# Side-chain changes in a minibinder against an Asp23/Gls24 family protein

The target is an Asp23/Gls24 family envelope stress response protein from Eubacteriales, and the design is a 67-residue minibinder. Every structure here is predicted, and every binding outcome is inferred from those structures without measurement.

Target sequence: MNKKVNNTGASLRISNDVLTKIAEVAATEIRGVASEGEHLVICDKNMAQFTGKIMPQSPVKAVLKNDAVEVTVSIVVLQGFKAENVARSVQESVKSAIQNMAGISVSKVNVKIADIMLSKSAD

Starting design: SDEKKVKIKTENGLNVLAIKKGKRILFKFSDDDDDDDDDDDWIEFPIKILKSLDDPDMKKAIKLILN

Folding the sequences together gives this model.
């Protein structure tokens, strides 16, 4: 029961756009995930551009079922990081962020690795 | 339908299930030997980038599933 959220006319008041934004931001916080600010980067080839470039689809998809959320996040992993470890950290971060910020159970977080790119030297 | 599956155990004791779906390989990881993979989160890679992966367990699974 989501009584702490404002409207109680439906079992879930959080829009899909909000859920996908929460997930995207949470994913960008993980070291080894390519990002530009709060936006994930996805491409089928090495990272050439982040801004204005094609992402065939949104990098995040959220589906609500039975008062729980299934999330799929597409990421680009920086070279030099273990892809499995990055992906698992993304799974944990996204699950935590949605549950803490939206108060909705997360049943799955699936991670699609679209590409691996050269490491940023920024940290 | 025509999905190949390979299951291996990592040196850290994780179970890795690899499923080939066309041009992509899907991976599921489990800490125990239970076979309830329908509920497991997955991680997916395009085959074209798999030679660039550094993870030896994923590389092993890829070698087996592409054989």
């Amino acid at each position: 029961m989501n009584k702490k959220v404002n409207n109680t006319g439906a079992s879930l008041r959080i829009s899909n756009d909000v859920l996908t934004k929460i997930a995207e931001v949470a994913a960008t916080e993980i070291r080894g995930v390519a990002s530009e600010g709060e936006h994930l980067v996805i491409c089928d080839k090495n990272m050439a551009q982040f801004t204005g470039k094609i992402m065939p689809q949104s990098p995040v998809k959220a589906v609500l079922k039975n008062d729980a959320v299934e999330v799929t996040v597409s990421i680009v992993v920086l070279q030099g990081f273990k892809a499995e470890n990055v992906a698992r950290s993304v799974q944990e971060s996204v699950k935590s962020a949605i549950q803490n910020m939206a108060g909705i159970s997360v049943s799955k977080v699936n991670v699609k690795i679209a590409d691996i790119m050269l490491s940023k030297s920024a940290d | 339908s025509d999905e190949k599956k390979v299951k291996i155990k990592t040196e850290n004791g994780l179970n890795v299930l690899a499923i080939k779906k066309g041009k992509r390989i899907l991976f599921k990881f489990s800490d125990d030997d239970d076979d309830d993979d329908d509920d497991d989160d997955w991680i997916e890679f395009p085959i074209k980038i798999l030679k660039s992966l550094d993870d030896p367990d994923m590389k092993k699974a890829i070698k087996l599933i592409l054989n």

The binder lays its fourth strand alongside a target strand, with Trp42 and Glu44 pairing backbone to backbone in the stretch from target Val111 to Ile113. Binder Phe29, Ile43, Phe45 and Met58 cover a neighbouring helix carrying target Ala83, Glu84, Ala87 and Arg88. Further along, binder Ile49 and Leu53 rest against target Ile116 in a loop.

Each variant is built from and compared with the parent, the best design so far. Target residues are always marked as such, and all others belong to the binder.

## 1. Positions 29 and 45

With leucine in place of Phe29 and tyrosine in place of Phe45, the variant is a much poorer predicted binder. In the parent, Phe29 on the third strand lies against target Glu84 and Arg88, while Phe45 meets target Ala83 and Ile113. The variant has no reliable placement. Leucine may cover too little of the helix, or the tyrosine hydroxyl may sit badly among nonpolar neighbours.

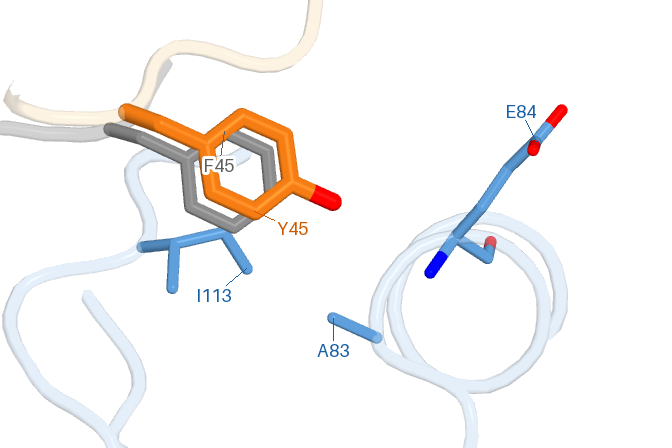
Tyrosine in place of Phe45 near target Ala83, Glu84 and Ile113, with the old side chain gray, the new one orange and target residues blue. In every panel, a dashed line is a polar contact in that particular model; some don't hold up in repeat predictions, and the text doesn't count them.

## 2. Positions 43 and 44

Lysine in place of Ile43 and isoleucine in place of Glu44 give a far poorer predicted binder, with no dependable pose. Ile43 touches target Ala87 and Ile113 in the parent, so lysine would bring a charge to a nonpolar patch. Isoleucine at 44 could still pair through its backbone, but it removes an acid beside target Lys112. Either change could be responsible.

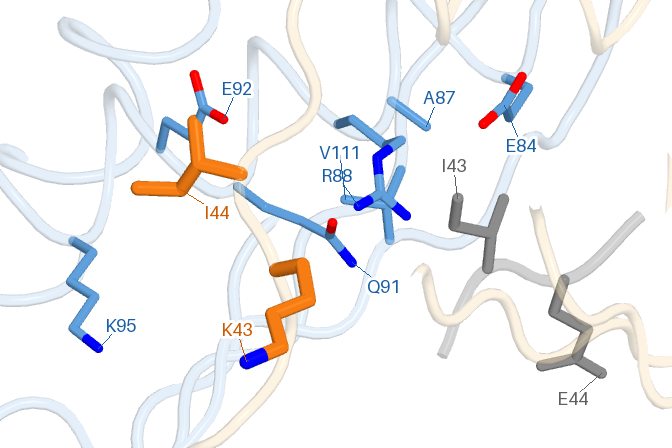
Lysine in place of Ile43 and isoleucine in place of Glu44, laid onto the parent's pose, with target Glu84, Ala87, Arg88, Gln91, Glu92, Lys95 and Val111.

## 3. Positions 42 and 48

The variant with tyrosine in place of Trp42 and tyrosine in place of Lys48 is a better predicted binder. Tyr42 keeps the strand pairing, though it gives up tryptophan's contact with target Thr72 and its side-chain hydrogen bond to target Asn110. On the first helix, where Lys48 has no lasting partner, Tyr48 hydrogen bonds to target Asp115 and the backbone of target Ile116. Arg24 also gains a bond to the backbone of target Ile113. The new anchor at 48 plausibly helps, but its effect is not isolated. Both changes carry forward.

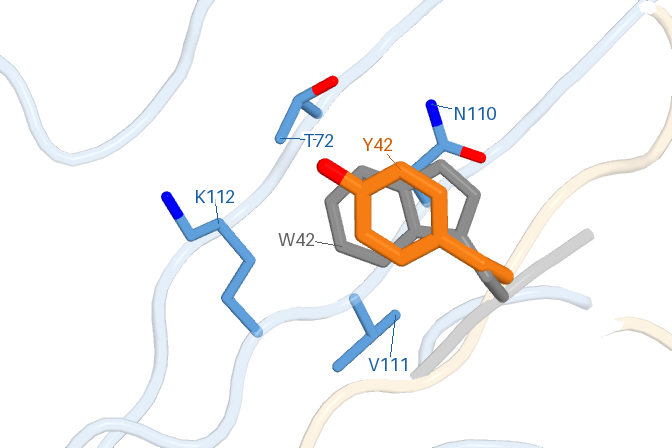
Tyrosine in place of Trp42, with target Thr72, Asn110, Val111 and Lys112.

## 4. Positions 44 and 48

Valine in place of both Glu44 and Tyr48 makes a much poorer predicted binder, whose position on the target is uncertain. Valine offers neither a negative charge beside target Lys112 nor a hydroxyl to reach target Asp115 and Ile116, so both losses may matter.

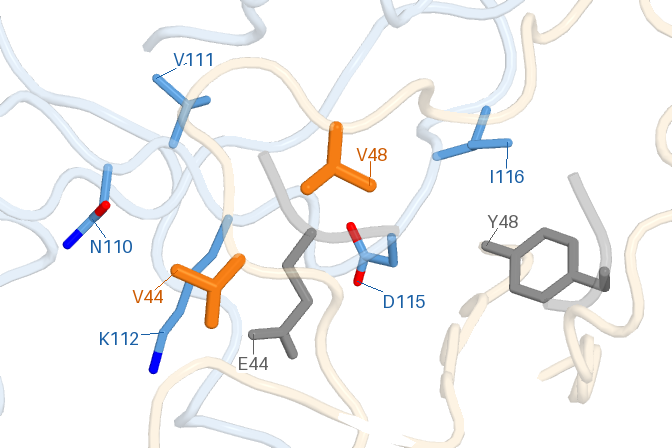
Valine in place of Glu44 and Tyr48, with target Asn110, Val111, Lys112, Asp115 and Ile116.

## 5. Positions 24 and 54

With lysine in place of Arg24 and alanine in place of Asp54, the design is a poorer predicted binder. The shorter Lys24 loses arginine's hydrogen bond to the backbone of target Ile113. In the loop after the first helix, Ala54 gives up a salt bridge to target Lys82 and a backbone bond to target Glu84, and only grazes target Phe81. The binder shifts, perhaps because it loses polar anchors at separate sites.

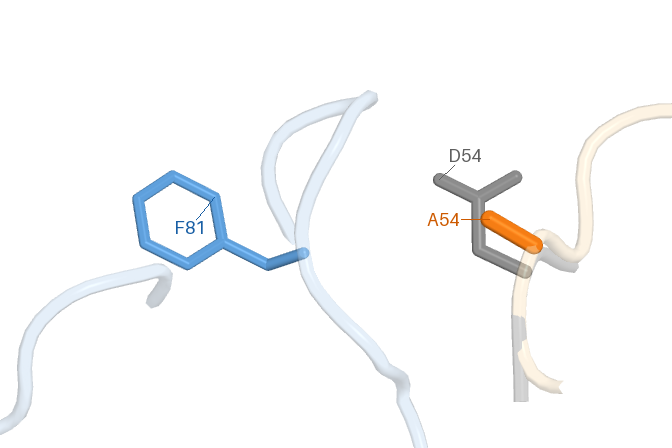
Alanine in place of Asp54 near target Phe81, with the parent laid onto the new pose.

## 6. Positions 42 and 48

Tryptophan in place of Tyr42, together with serine in place of Tyr48, yields a poorer predicted binder. Trp42 retains the pairing and recovers its side-chain bond to target Asn110, but Ser48 loses the bonds to target Asp115 and Ile116. A hydroxyl on so short a side chain probably cannot span the gap, although the return to tryptophan may also carry a cost.

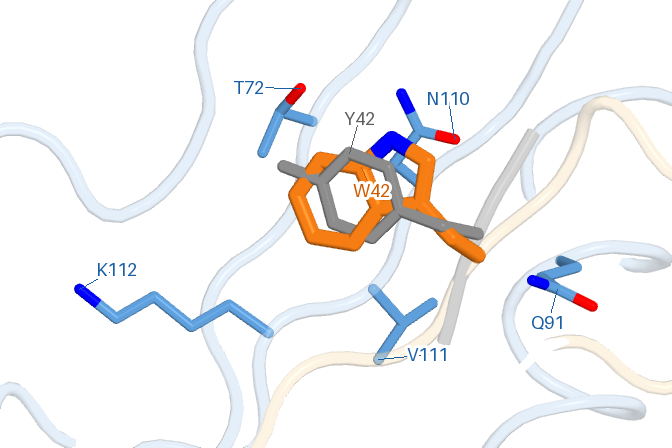
Tryptophan in place of Tyr42, with target Thr72, Gln91, Asn110, Val111 and Lys112.

## 7. Positions 44 and 54

This variant has leucine in place of Glu44 and glutamate in place of Asp54, and it is a far poorer predicted binder. No trustworthy pose emerges. Leucine again removes the acid beside target Lys112. Glu54 keeps its charge, though its extra length might disturb the salt bridge to target Lys82.

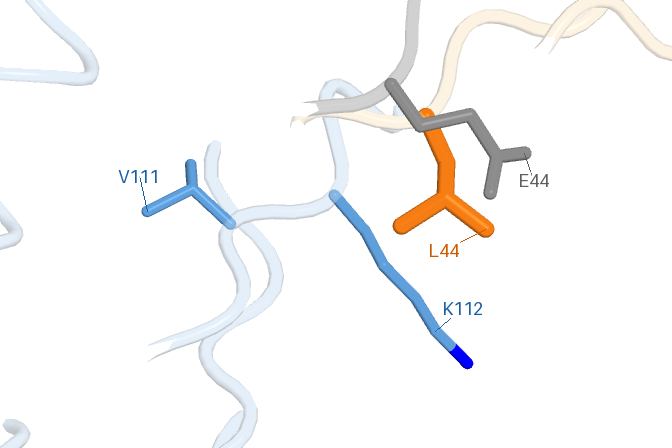
Leucine in place of Glu44, with target Val111 and Lys112.

## 8. Positions 48 and 58

Valine in place of Tyr48 and aspartate in place of Met58 produce a much poorer predicted binder that cannot be placed with confidence. Valine cannot make the tyrosine's hydrogen bonds. Met58, on the second helix, rests against target Glu84 in the parent, so an aspartate there would probably be repelled.

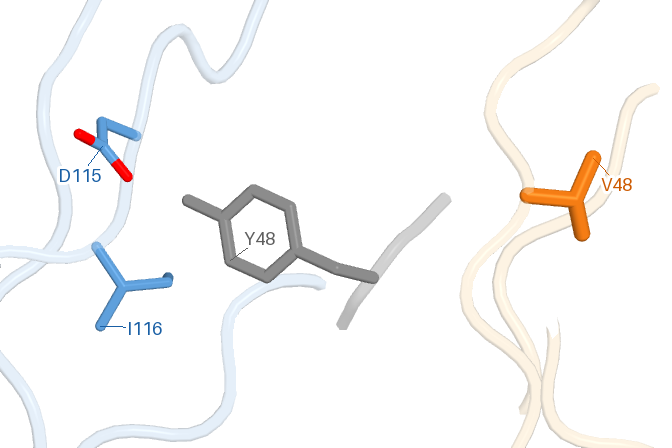
Valine in place of Tyr48, laid onto the parent's pose, with target Asp115 and Ile116.

## 9. Positions 8 and 52

With methionine in place of Ile8 and lysine in place of Ser52, the variant is a better predicted binder. Neither position, on the first strand and first helix respectively, touches the target consistently before or after. Elsewhere, Ile43 regains target Ile113 and Leu53 regains target Ile116, while the Arg24 hydrogen bond and some packing by Tyr42 and Phe45 disappear. These contacts do not clearly explain the gain. The variant becomes the parent.

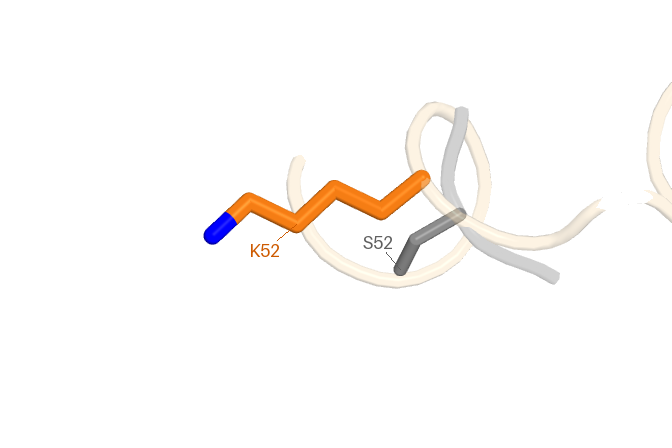
Lysine in place of Ser52, with the earlier binder laid onto the new pose and no target residue near enough to draw.

## 10. Positions 39, 44 and 58

Isoleucine in place of Asp39, aspartate in place of Glu44 and asparagine in place of Met58 make a poorer predicted binder. Loop position 39 only brushes target Lys108 either way. Asp44 keeps the strand pairing and the contact with target Lys112, which suggests that a shorter acid can hold the pose. Asn58 loses most of methionine's contact with target Glu84, a possible source of the decline.

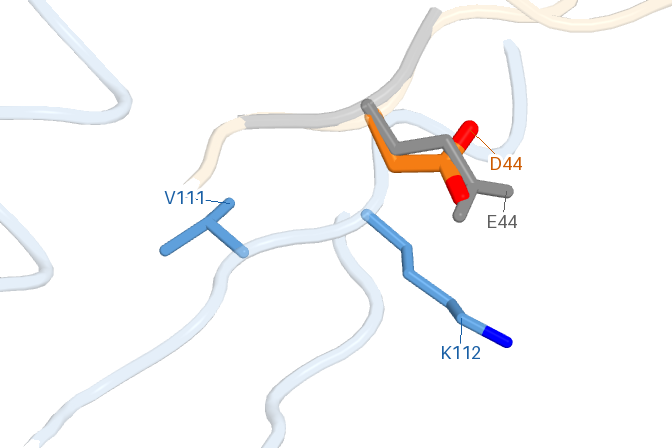
Aspartate in place of Glu44, with target Val111 and Lys112.

## 11. Positions 35, 40 and 50

The variant carrying glutamate in place of Asp35, leucine in place of Asp40 and tyrosine in place of Leu50 is a much better predicted binder. Positions 35 and 50 have no persistent target partner, and position 40 still just skims target Lys108. Elsewhere, Arg24 bonds again to the backbone of target Ile113, Tyr48 bonds to the backbone of target Ala114, and Lys52 settles against target Ile116. Ile43 loses target Ile113, and Phe45 loses target Ala83.

The benefit appears indirect, perhaps through the shape of the aspartate-rich loop or the seating of the first helix. All three changes pass into the new parent.

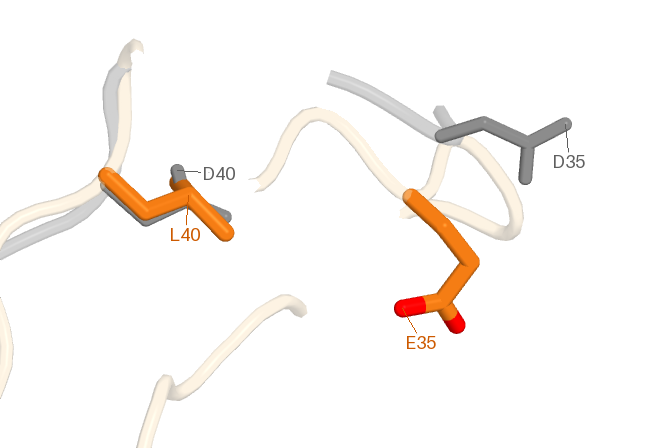
Leucine in place of Asp40 and glutamate in place of Asp35, with no target residue near enough to draw.

## 12. Positions 29 and 43

Arginine in place of Phe29 and phenylalanine in place of Ile43 give a far poorer predicted binder. Arg29 replaces aromatic packing against target Glu84 and Arg88 with a positive charge near that same arginine. Phe43 keeps target Ala87 but trades target Arg88 and Gln91 for target Glu84, Val111 and Ile113. Repulsion, added bulk or both seem to outweigh a new salt bridge from Glu44 to target Lys112.

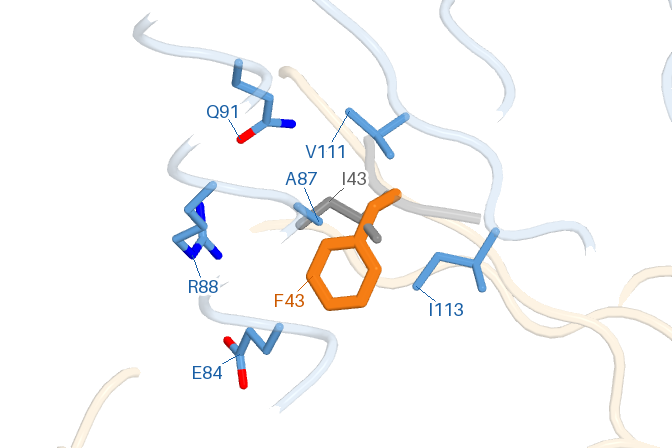
Phenylalanine in place of Ile43, with target Glu84, Ala87, Arg88, Gln91, Val111 and Ile113.

## 13. Positions 41 and 43

With asparagine in place of Asp41 and leucine in place of Ile43, the result is a much poorer predicted binder. Asn41 still bonds to the backbone of target Val109 but, lacking the charge, no longer touches target Lys108. Leu43 exchanges target Arg88 and Gln91 on the helix for target Val111 and Ile113 on the strand. The bonds from Arg24 to target Ile113 and from Tyr48 to target Ala114 also go. Even conservative changes appear able to unsettle this region.

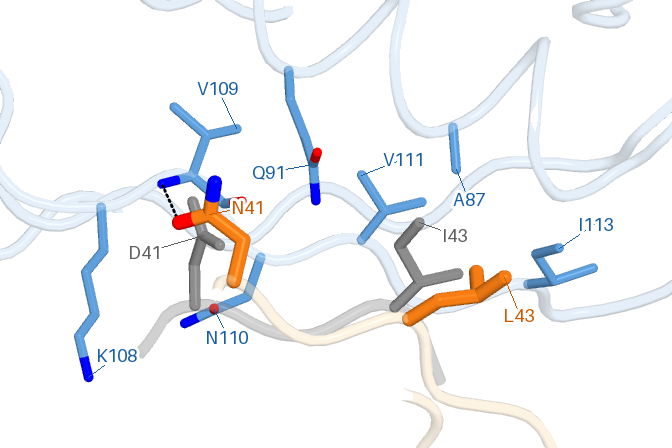
Leucine in place of Ile43 and asparagine in place of Asp41, with target Ala87, Gln91, Lys108, Val109, Asn110, Val111 and Ile113.

## 14. Positions 42 and 49

Tryptophan in place of Tyr42 and valine in place of Ile49 make a far poorer predicted binder. Trp42 preserves the pairing but lacks the parent's backbone bond to target Gln91. The smaller Val49 touches target Asp115 instead of target Ile116, and the Arg24 hydrogen bond is lost. Giving up a well-matched nonpolar contact may hurt, though tryptophan could share the blame.

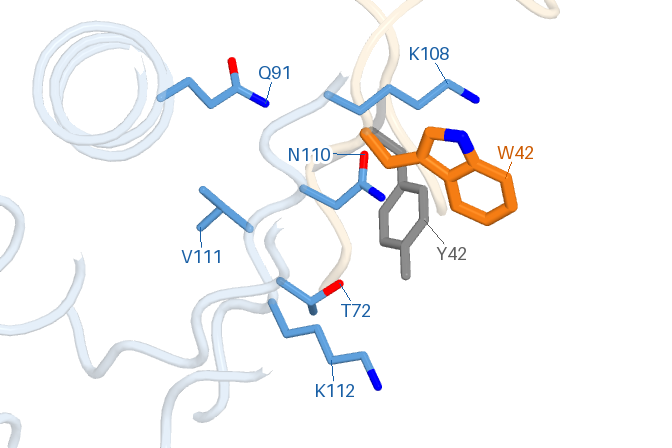
Tryptophan in place of Tyr42, with target Thr72, Gln91, Lys108, Asn110, Val111 and Lys112.

## 15. Positions 43 and 54

The variant with tyrosine in place of Ile43 and proline in place of Asp54 is a much poorer predicted binder, lacking a credible pose. Tyrosine may crowd the target helix where isoleucine fits. Proline restricts the loop and cannot reproduce the hydrogen bond that Asp54 now makes to the backbone of target Gly80.

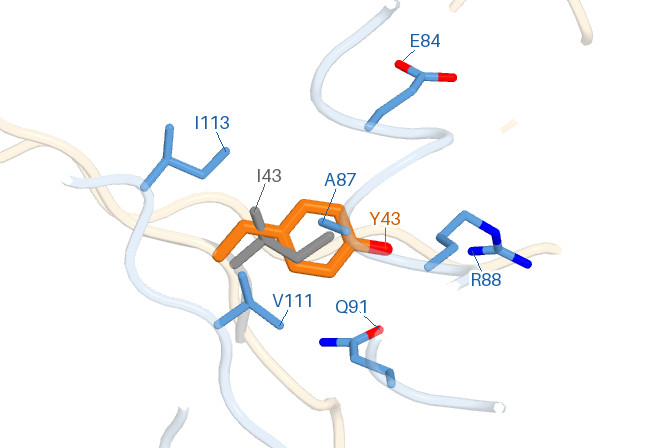
Tyrosine in place of Ile43, with target Glu84, Ala87, Arg88, Gln91, Val111 and Ile113.

## 16. Positions 45 and 46

Putting tryptophan in place of both Phe45 and Pro46 yields a far poorer predicted binder. Trp45 keeps target Ile113 and adds target Ala83, while Trp46, like proline, scarcely meets target Ile113 and Ala114. Meanwhile Ile43 leaves target Arg88 and Gln91, and Arg24 loses its hydrogen bond. The large rings seem to add little while disturbing their neighbours.

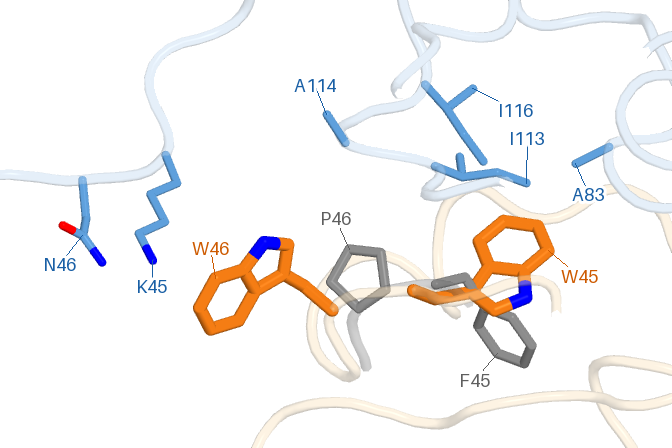
Tryptophan in place of Pro46 and Phe45, with target Lys45, Asn46, Ala83, Ile113, Ala114 and Ile116.

## 17. Positions 10 and 55

With lysine in place of Thr10 and arginine in place of Asp55, the design is a much poorer predicted binder. Position 10 loses only a glancing contact with target Glu84. Asp55 sits near that like charge, but it also touches target Lys82 and hydrogen bonds to the backbone of target Ala83 and Glu84, probably capping the start of the helix. Arg55 still contacts target Glu84 but loses those side-chain bonds. The cap may be worth more than relief of the repulsion.

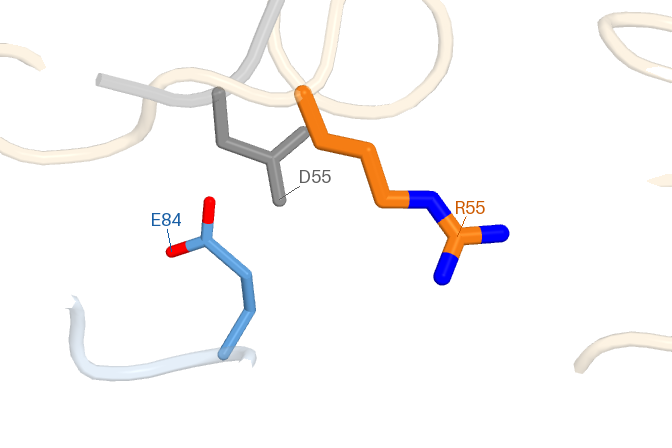
Arginine in place of Asp55 near target Glu84, with the parent laid onto the new pose.

## 18. Positions 40 and 55

Aspartate in place of Leu40 and glutamate in place of Asp55 give a poorer predicted binder. Position 40 remains at the fringe of target Lys108. Glu55 keeps the bonds to the helix backbone but leans on target Glu84 instead of target Lys82, presumably a less favorable charge match. Ile43 also loses target Arg88 and Gln91. An indirect cost of removing Leu40 is equally possible.

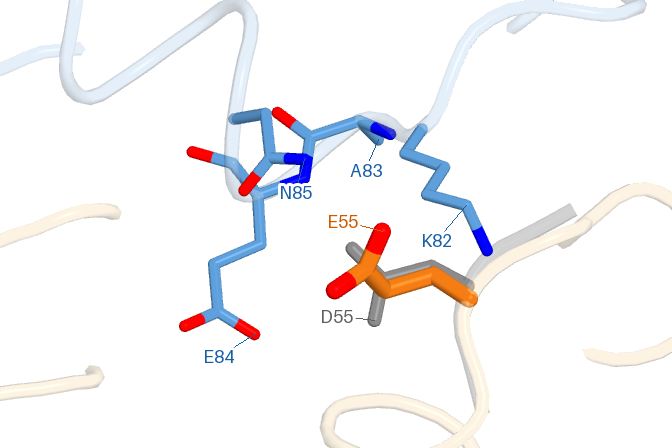
Glutamate in place of Asp55, with target Lys82, Ala83, Glu84 and Asn85.

## 19. Positions 29 and 44

This variant has isoleucine in place of Phe29 and asparagine in place of Glu44, and it is a far poorer predicted binder with no well-defined placement. It removes both the ring against target Glu84 and Arg88 and the charge beside target Lys112. Since the similarly sized Asp44 holds a pose, charge may matter here, but the change at 29 confounds the comparison.

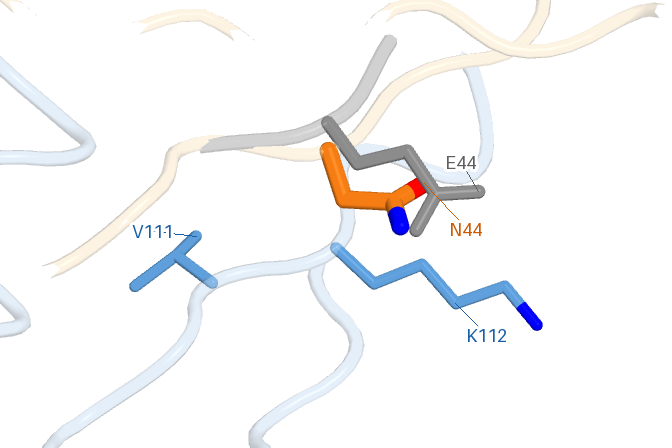
Asparagine in place of Glu44, with target Val111 and Lys112.

## The final design

Variant 11 is the best overall, a much better predicted binder than the start, with a confidently modelled interface. It carries Met8, Glu35, Leu40, Tyr42, Tyr48, Tyr50 and Lys52.

Final sequence: SDEKKVKMKTENGLNVLAIKKGKRILFKFSDDDDEDDDDLDYIEFPIYIYKKLDDPDMKKAIKLILN

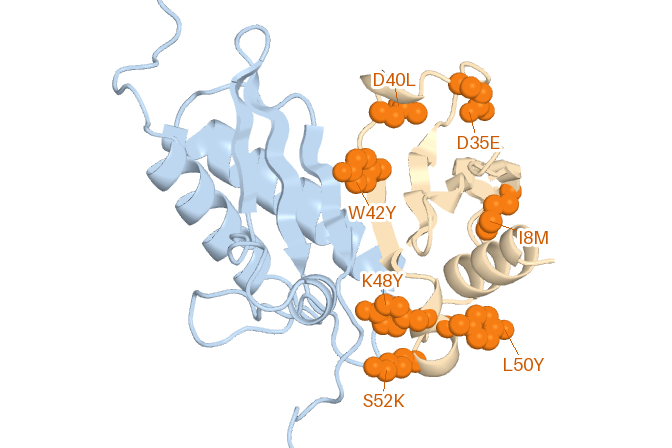
The whole final complex, with the target pale blue, the binder pale orange and side chains that differ from the start as orange spheres.

## What this target wants from a binder

The predictions favor a strand that pairs with target Val111 and Ile113, with nonpolar side chains covering the adjacent helix. Because every variant combines changes, preferences at single positions are inferences. The favored pattern has tyrosine at 42 against target Asn110, isoleucine at 43 against target Ala87, Arg88 and Gln91, an acid at 44 beside target Lys112, and phenylalanines at 29 and 45. Asp41 and Arg24 add hydrogen bonds to the target strand's backbone.

At the loop beyond that strand, the predictions favor reach and nonpolar contact. Tyr48 bonds to the backbone of target Ala114, Lys52 forms a salt bridge with target Asp115, and Ile49 and Leu53 cover target Ile116. Near the start of the target helix, they favor aspartates at 54 and 55 to accept backbone hydrogen bonds, with methionine at 58 lying across target Ala83, Glu84 and Ile113.

The predictions disfavor variants that remove the acid at 44, replace Ile43 or Phe29, enlarge Phe45, shorten 48 or 49, reverse the charge at 55, or put a small polar residue at 58. Positions outside the interface also deserve attention, since the largest predicted gain comes from changes that hardly meet the target.